A binder at this site has to grip a surface made largely of small side chains. The target, a winged helix-turn-helix domain-containing protein from Micromonosporaceae, offers alanines and threonines, a few larger hydrophobic groups and scattered charges. All structures and binding effects here were computed, not measured, so read them as predictions.

Target: MTTSKTQKIIDDITAKIASGELKAGDRIPSAAEFRAQFGVSITVVRDAVNWLKATGVVKGVPGVGVFVAERAE

The starting design, a helical minibinder of 82 residues, had no convincing modeled pose: SEEEEIQEILSLARRIYRYYFKLLGEARRKGVDISSLQRIFLEIQSLIREAMTNPGARERNKRRLRRILRRIIREYRRLKRR

Predicted structure:
Amino acid sequence: MTTSKTQKIIDDITAKIASGELKAGDRIPSAAEFRAQFGVSITVVRDAVNWLKATGVVKGVPGVGVFVAERAE
Amino acid sequence: SEEEEIQEILSLARRIYRYYFKLLGEARRKGVDISSLQRIFLEIQSLIREAMTNPGARERNKRRLRRILRRIIREYRRLKRR
């Protein structure tokens, strides 16, 4: 379940993707960077990233980061 | 079940985003204005968010998302042919 703070992070990322500021294959900000930017807890960042992963907007690469999903074939 | 409904919405969302990014890429390659595509992206996010938090909106928003998917696929195919 998303909170208003969680939704702000989701909206920020999706707006940047829609505008082209973030492109397929780009890494999104780390959890530390999001916490600094939005003043939120680690749980809020995790919920936002999990929602983005669940909807296919981003993909996590363990030990490397979270990236804007690549285009299909 | 509620879990199954949510998974159907997420599956639909993944397919929509796949074709949306295909369309966006093709529009950019051919120099086509993408302003309307940016608004569609935000509408998709709103419909998914509402369906996730309001069980009463799920079937309606699924229908709207399916219509958006068909439009995106159609527009992608049109642009690809140019």

## Round 1: position 24

The substitution was L to I at position 24, in the binder's first helix, with no reliable contacts to begin from. It was predicted to favor binding strongly and became the working design. I24 made no consistent target contact, so its branched shape may have acted indirectly, through the binder's own packing.

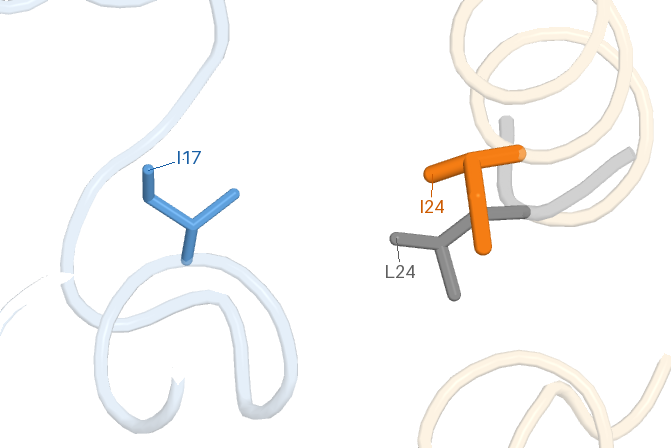
L to I at position 24 near target I17, with the old side chain gray, the new one orange and target residues blue. Dashes in these pictures mark polar contacts in a single prediction; the description keeps to bonds found in a majority of the models.

## Round 2: position 13

Next came A to V at position 13, where the alanine grazed target T55. The predicted consequence was much weaker binding. No reliable pose remained, perhaps because valine needed more room and suits a helix less well.

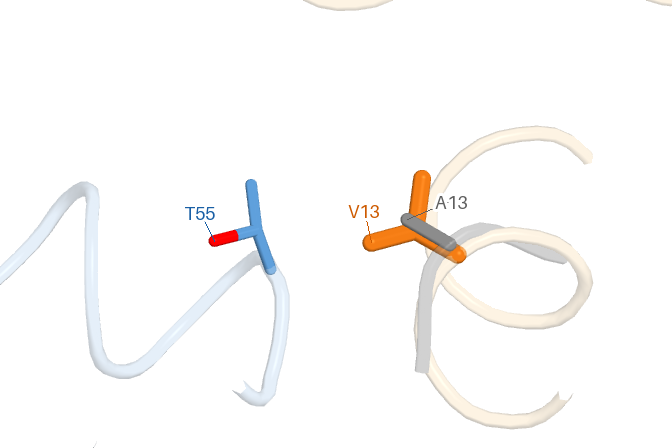
A to V at position 13, overlaid on the earlier pose, with target T55.

## Round 3: position 22

K to R at position 22 replaced a lysine that brushed target R71 and A72. The modeled complex was essentially unaffected, and lysine stayed. Arginine lay against R71 and hydrogen-bonded to the A72 backbone, with no evident payoff.

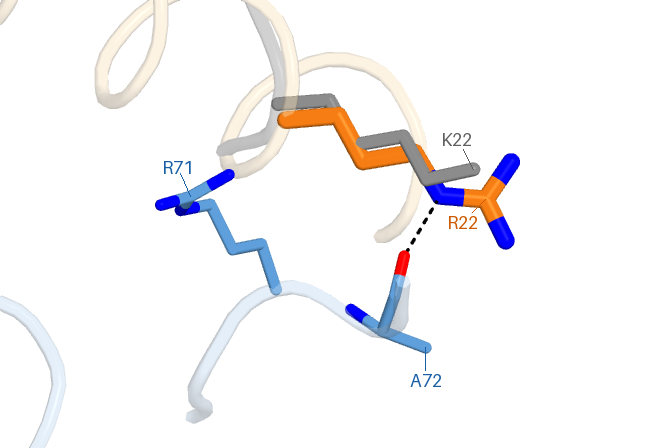
K to R at position 22, with target R71 and A72.

## Round 4: positions 18 and 28

This round combined R to L at positions 18 and 28. Binder R18 had rested on target A72, and binder R28 had skimmed target G20. The predicted grip loosened sharply, leaving no dependable pose. Trading charges for exposed hydrophobic groups may have hurt, but neither substitution was tested alone.

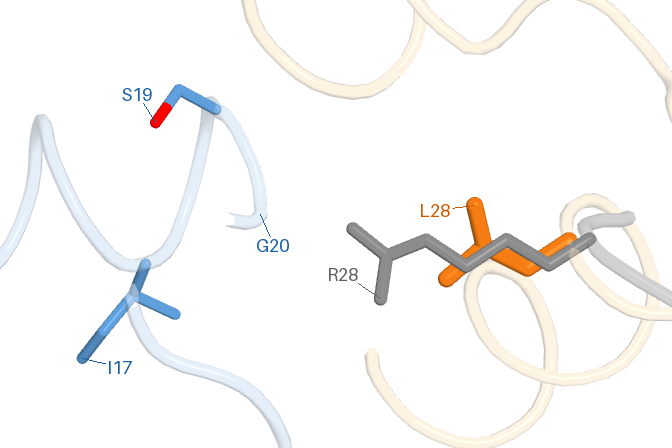
R to L at position 28, overlaid on the earlier pose, with target I17, S19 and G20.

## Round 5: position 38

Q to L at position 38, in the second helix, replaced a glutamine that touched target A18 and hydrogen-bonded to its backbone. The models strongly disfavored complex formation and settled on no clear pose. A bulky, branched side chain may have fitted poorly beside that backbone.

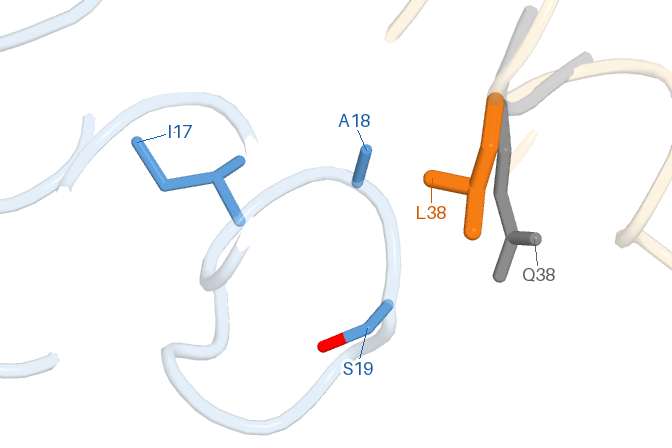
Q to L at position 38, overlaid on the earlier pose, with target I17, A18 and S19.

## Round 6: positions 18 and 49

R to I at position 18 came with R to Y at position 49. Binder R18 had contacted target A72, while binder R49 lay against target Q7 and W51 and hydrogen-bonded to Q7. Together they appeared to disfavor binding heavily in the models, and the pose became uncertain. Losing arginine's polar reach could explain this, though the blame cannot be divided.

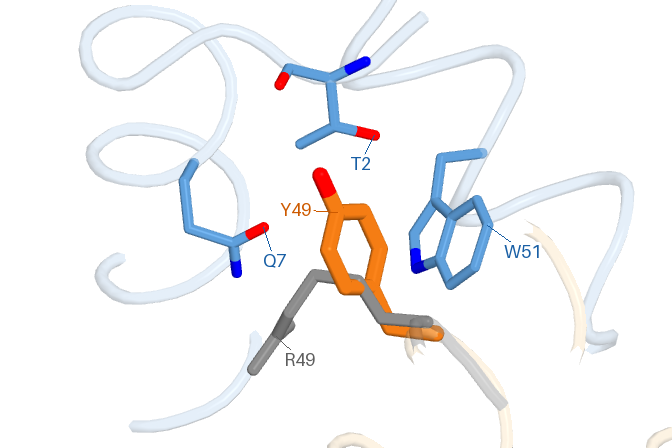
R to Y at position 49, overlaid on the earlier pose, with target T2, Q7 and W51.

## Round 7: positions 17 and 53

Y to N at position 17 was paired with T to N at position 53. The tyrosine had leaned on target V57, while the threonine had no consistent contact. The pair was predicted to favor binding greatly, and both entered the working design.

Binder N17 hydrogen-bonded to the backbone of target T55, and binder N53 grazed target M1 and T2. Binder R49 gained a salt bridge to target D11, and binder R14 shifted from target G56 to A54. Binder R18 left target A72, and binder Q45 lost its hydrogen bond to target W51. The new polar contacts plausibly helped, but neither substitution can take sole credit.

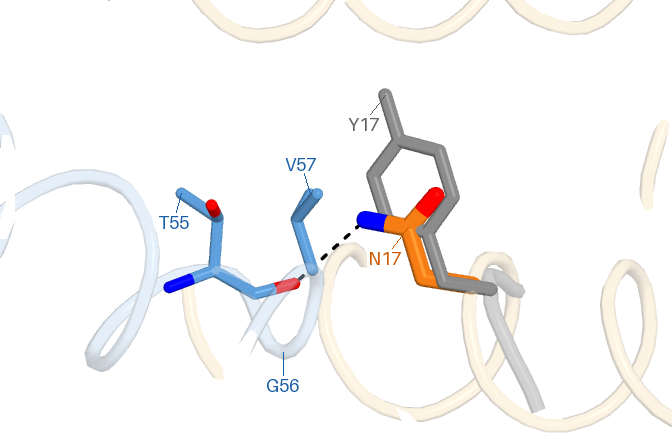
Y to N at position 17, with target T55, G56 and V57.

## Round 8: position 42

L to F at position 42 enlarged a second-helix side chain resting on target A18. Predicted binding weakened, so leucine stayed. Phenylalanine reached target T14 and A15 as well, while binder K22 traded its salt bridge to target E73 for contact with A72. The rigid ring may have covered more surface while fitting less comfortably.

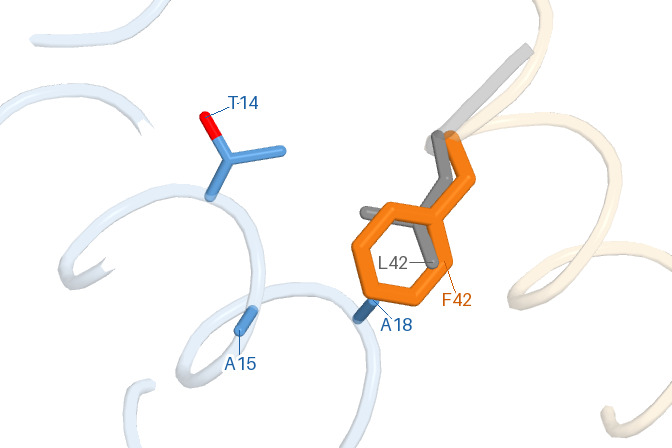
L to F at position 42, with target T14, A15 and A18.

## Round 9: positions 17 and 41

N to M at position 17 accompanied F to L at position 41. The asparagine had bonded to the target T55 backbone, and the phenylalanine had nestled among target T14, I17, A18 and V57. The modeled complex was severely destabilized, with no trustworthy pose. Losing the hydrogen bond, shrinking the hydrophobic anchor, or both could have been responsible.

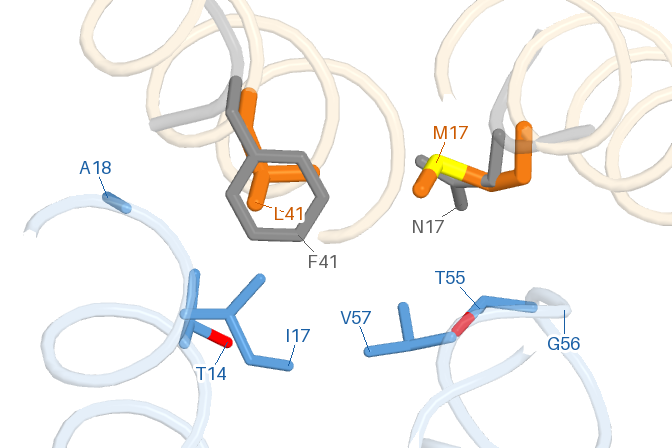
F to L at position 41 and N to M at position 17, with target T14, I17, A18, T55, G56 and V57.

## Round 10: position 17

N to S at position 17 shortened the side chain bonded to target T55. The predicted grip loosened dramatically, and no firm pose emerged. Serine can form hydrogen bonds, but was perhaps too short to make this one or to pack as tyrosine had.

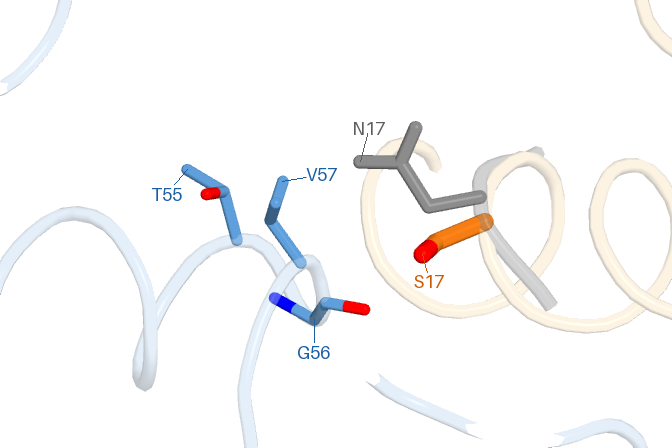
N to S at position 17, overlaid on the earlier pose, with target T55, G56 and V57.

## Round 11: position 68

I to L at position 68 altered a third-helix residue with no regular target contact. It seemed to leave predicted complex formation unaffected and was not kept. Leucine also stayed clear of the target. Binder K22 lost its salt bridge to target E73, suggesting that this pairing mattered little.

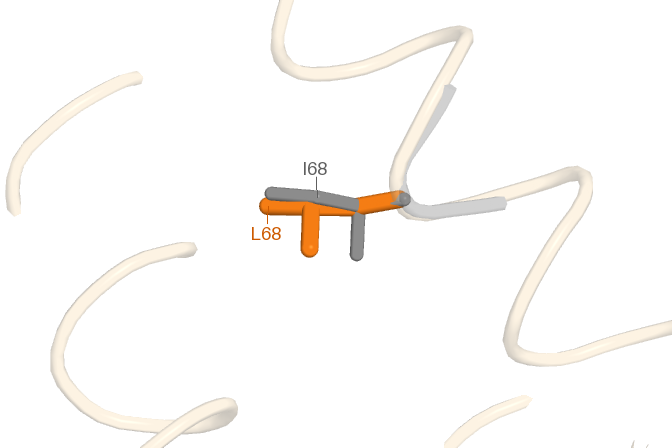
I to L at position 68, with no target residue near enough to draw.

## Round 12: position 17

N to Q at position 17 lengthened the side chain bonded to target T55 by one carbon. Taken on its own, it was predicted to disfavor binding strongly, and the pose was no longer credible. Since the amide was preserved, its exact placement probably mattered.

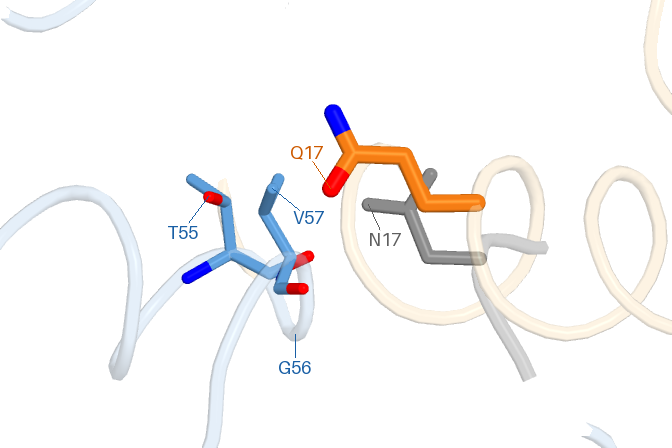
N to Q at position 17, with target T55, G56 and V57.

## Round 13: position 48

I to D at position 48 put a charge in the second helix, where isoleucine had lightly touched target W51 and T55. The models strongly disfavored binding. Aspartate made no lasting target contact. Binder L10 and R49 now met target W51, but R49 lost target Q7 and D11, and binder R29 approached the like-charged target R71. A charge in this hydrophobic spot may have unsettled the helices.

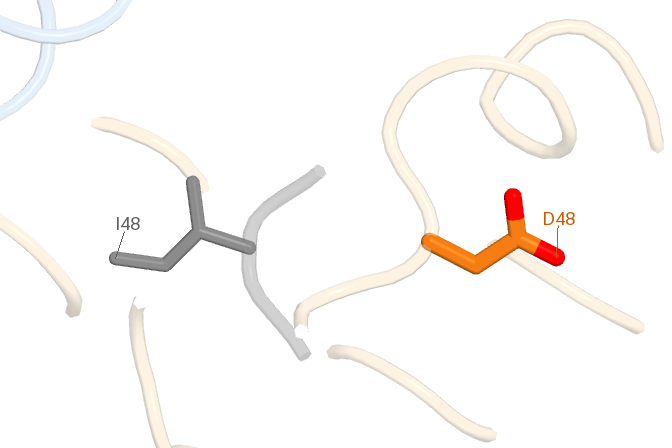
I to D at position 48, with the old binder overlaid on the new pose and no target residue near enough to draw.

## Round 14: position 22

K to R at position 22 returned, with the lysine now against target R71 and E73, salt-bridged to the latter. Predicted binding was preserved, and lysine again stayed. Arginine touched only R71, which gained a salt bridge from binder E26. One charge pair may simply have replaced another.

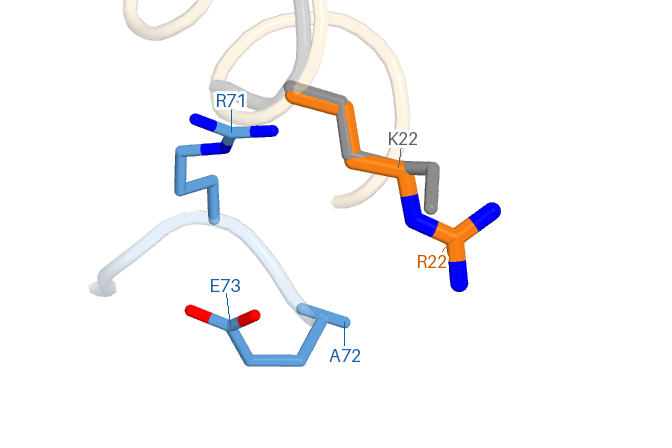
K to R at position 22, with target R71, A72 and E73.

## Round 15: position 13

A to V at position 13 was retried, with the alanine now seated against target T55. The modeled complex was greatly destabilized and again lacked a reliable pose, consistent with too little room for valine.

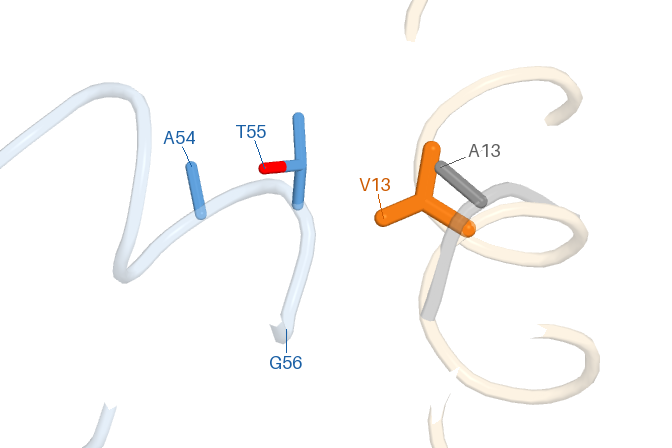
A to V at position 13, overlaid on the earlier pose, with target A54, T55 and G56.

## Round 16: position 38

Q to G at position 38 removed the side chain that touched target A18 and bonded to its backbone. The predicted grip tightened, and the substitution was kept. Glycine only brushed A18, and binder K22 lost its salt bridge to target E73. The contacts do not explain the gain, although relief from crowding would also fit the earlier leucine result.

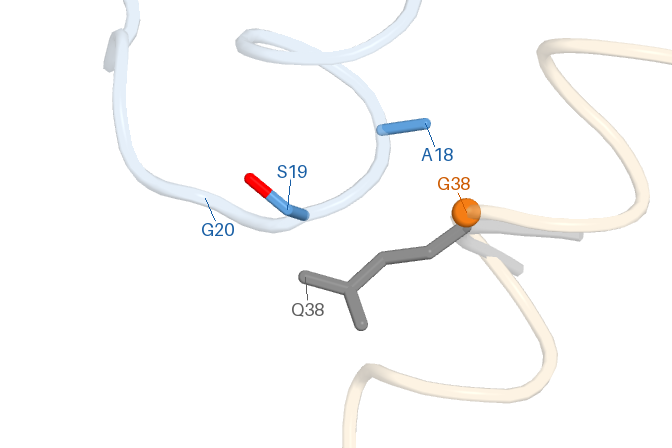
Q to G at position 38, with target A18, S19 and G20.

## What this target wants

The best design overall carried I24, N17, N53 and G38. It had a confidently modeled interface and far better predicted binding than the start: SEEEEIQEILSLARRINRYYFKLIGEARRKGVDISSLGRIFLEIQSLIREAMNNPGARERNKRRLRRILRRIIREYRRLKRR

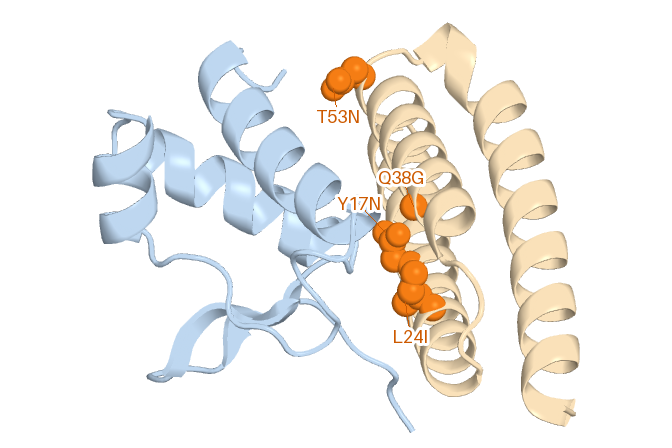
The final complex, with the target pale blue, the binder pale orange and side chains that differ from the start as orange spheres.

The predictions favor a hydrophobic center: binder F21 against target I17, V68 and A69, with binder F41 and L42 covering target T14 and A18. Beside it, they favor small binder A13 against target T55, and binder N17 and R14 hydrogen-bonding to the backbone of target T55 and A54. Binder R49 and M52 meet target Q7 and W51, and binder Y76 hydrogen-bonds to target R71. Several of these contacts were never tested individually.

Elsewhere on the binder, the models prefer glycine at 38 and isoleucine at 24, and accept either lysine or arginine at 22. They argue against extra bulk at 13 or 42, leucine at 38, a shorter or longer polar side chain at 17, and aspartate at 48. Here, close fit appears to count for more than added contact.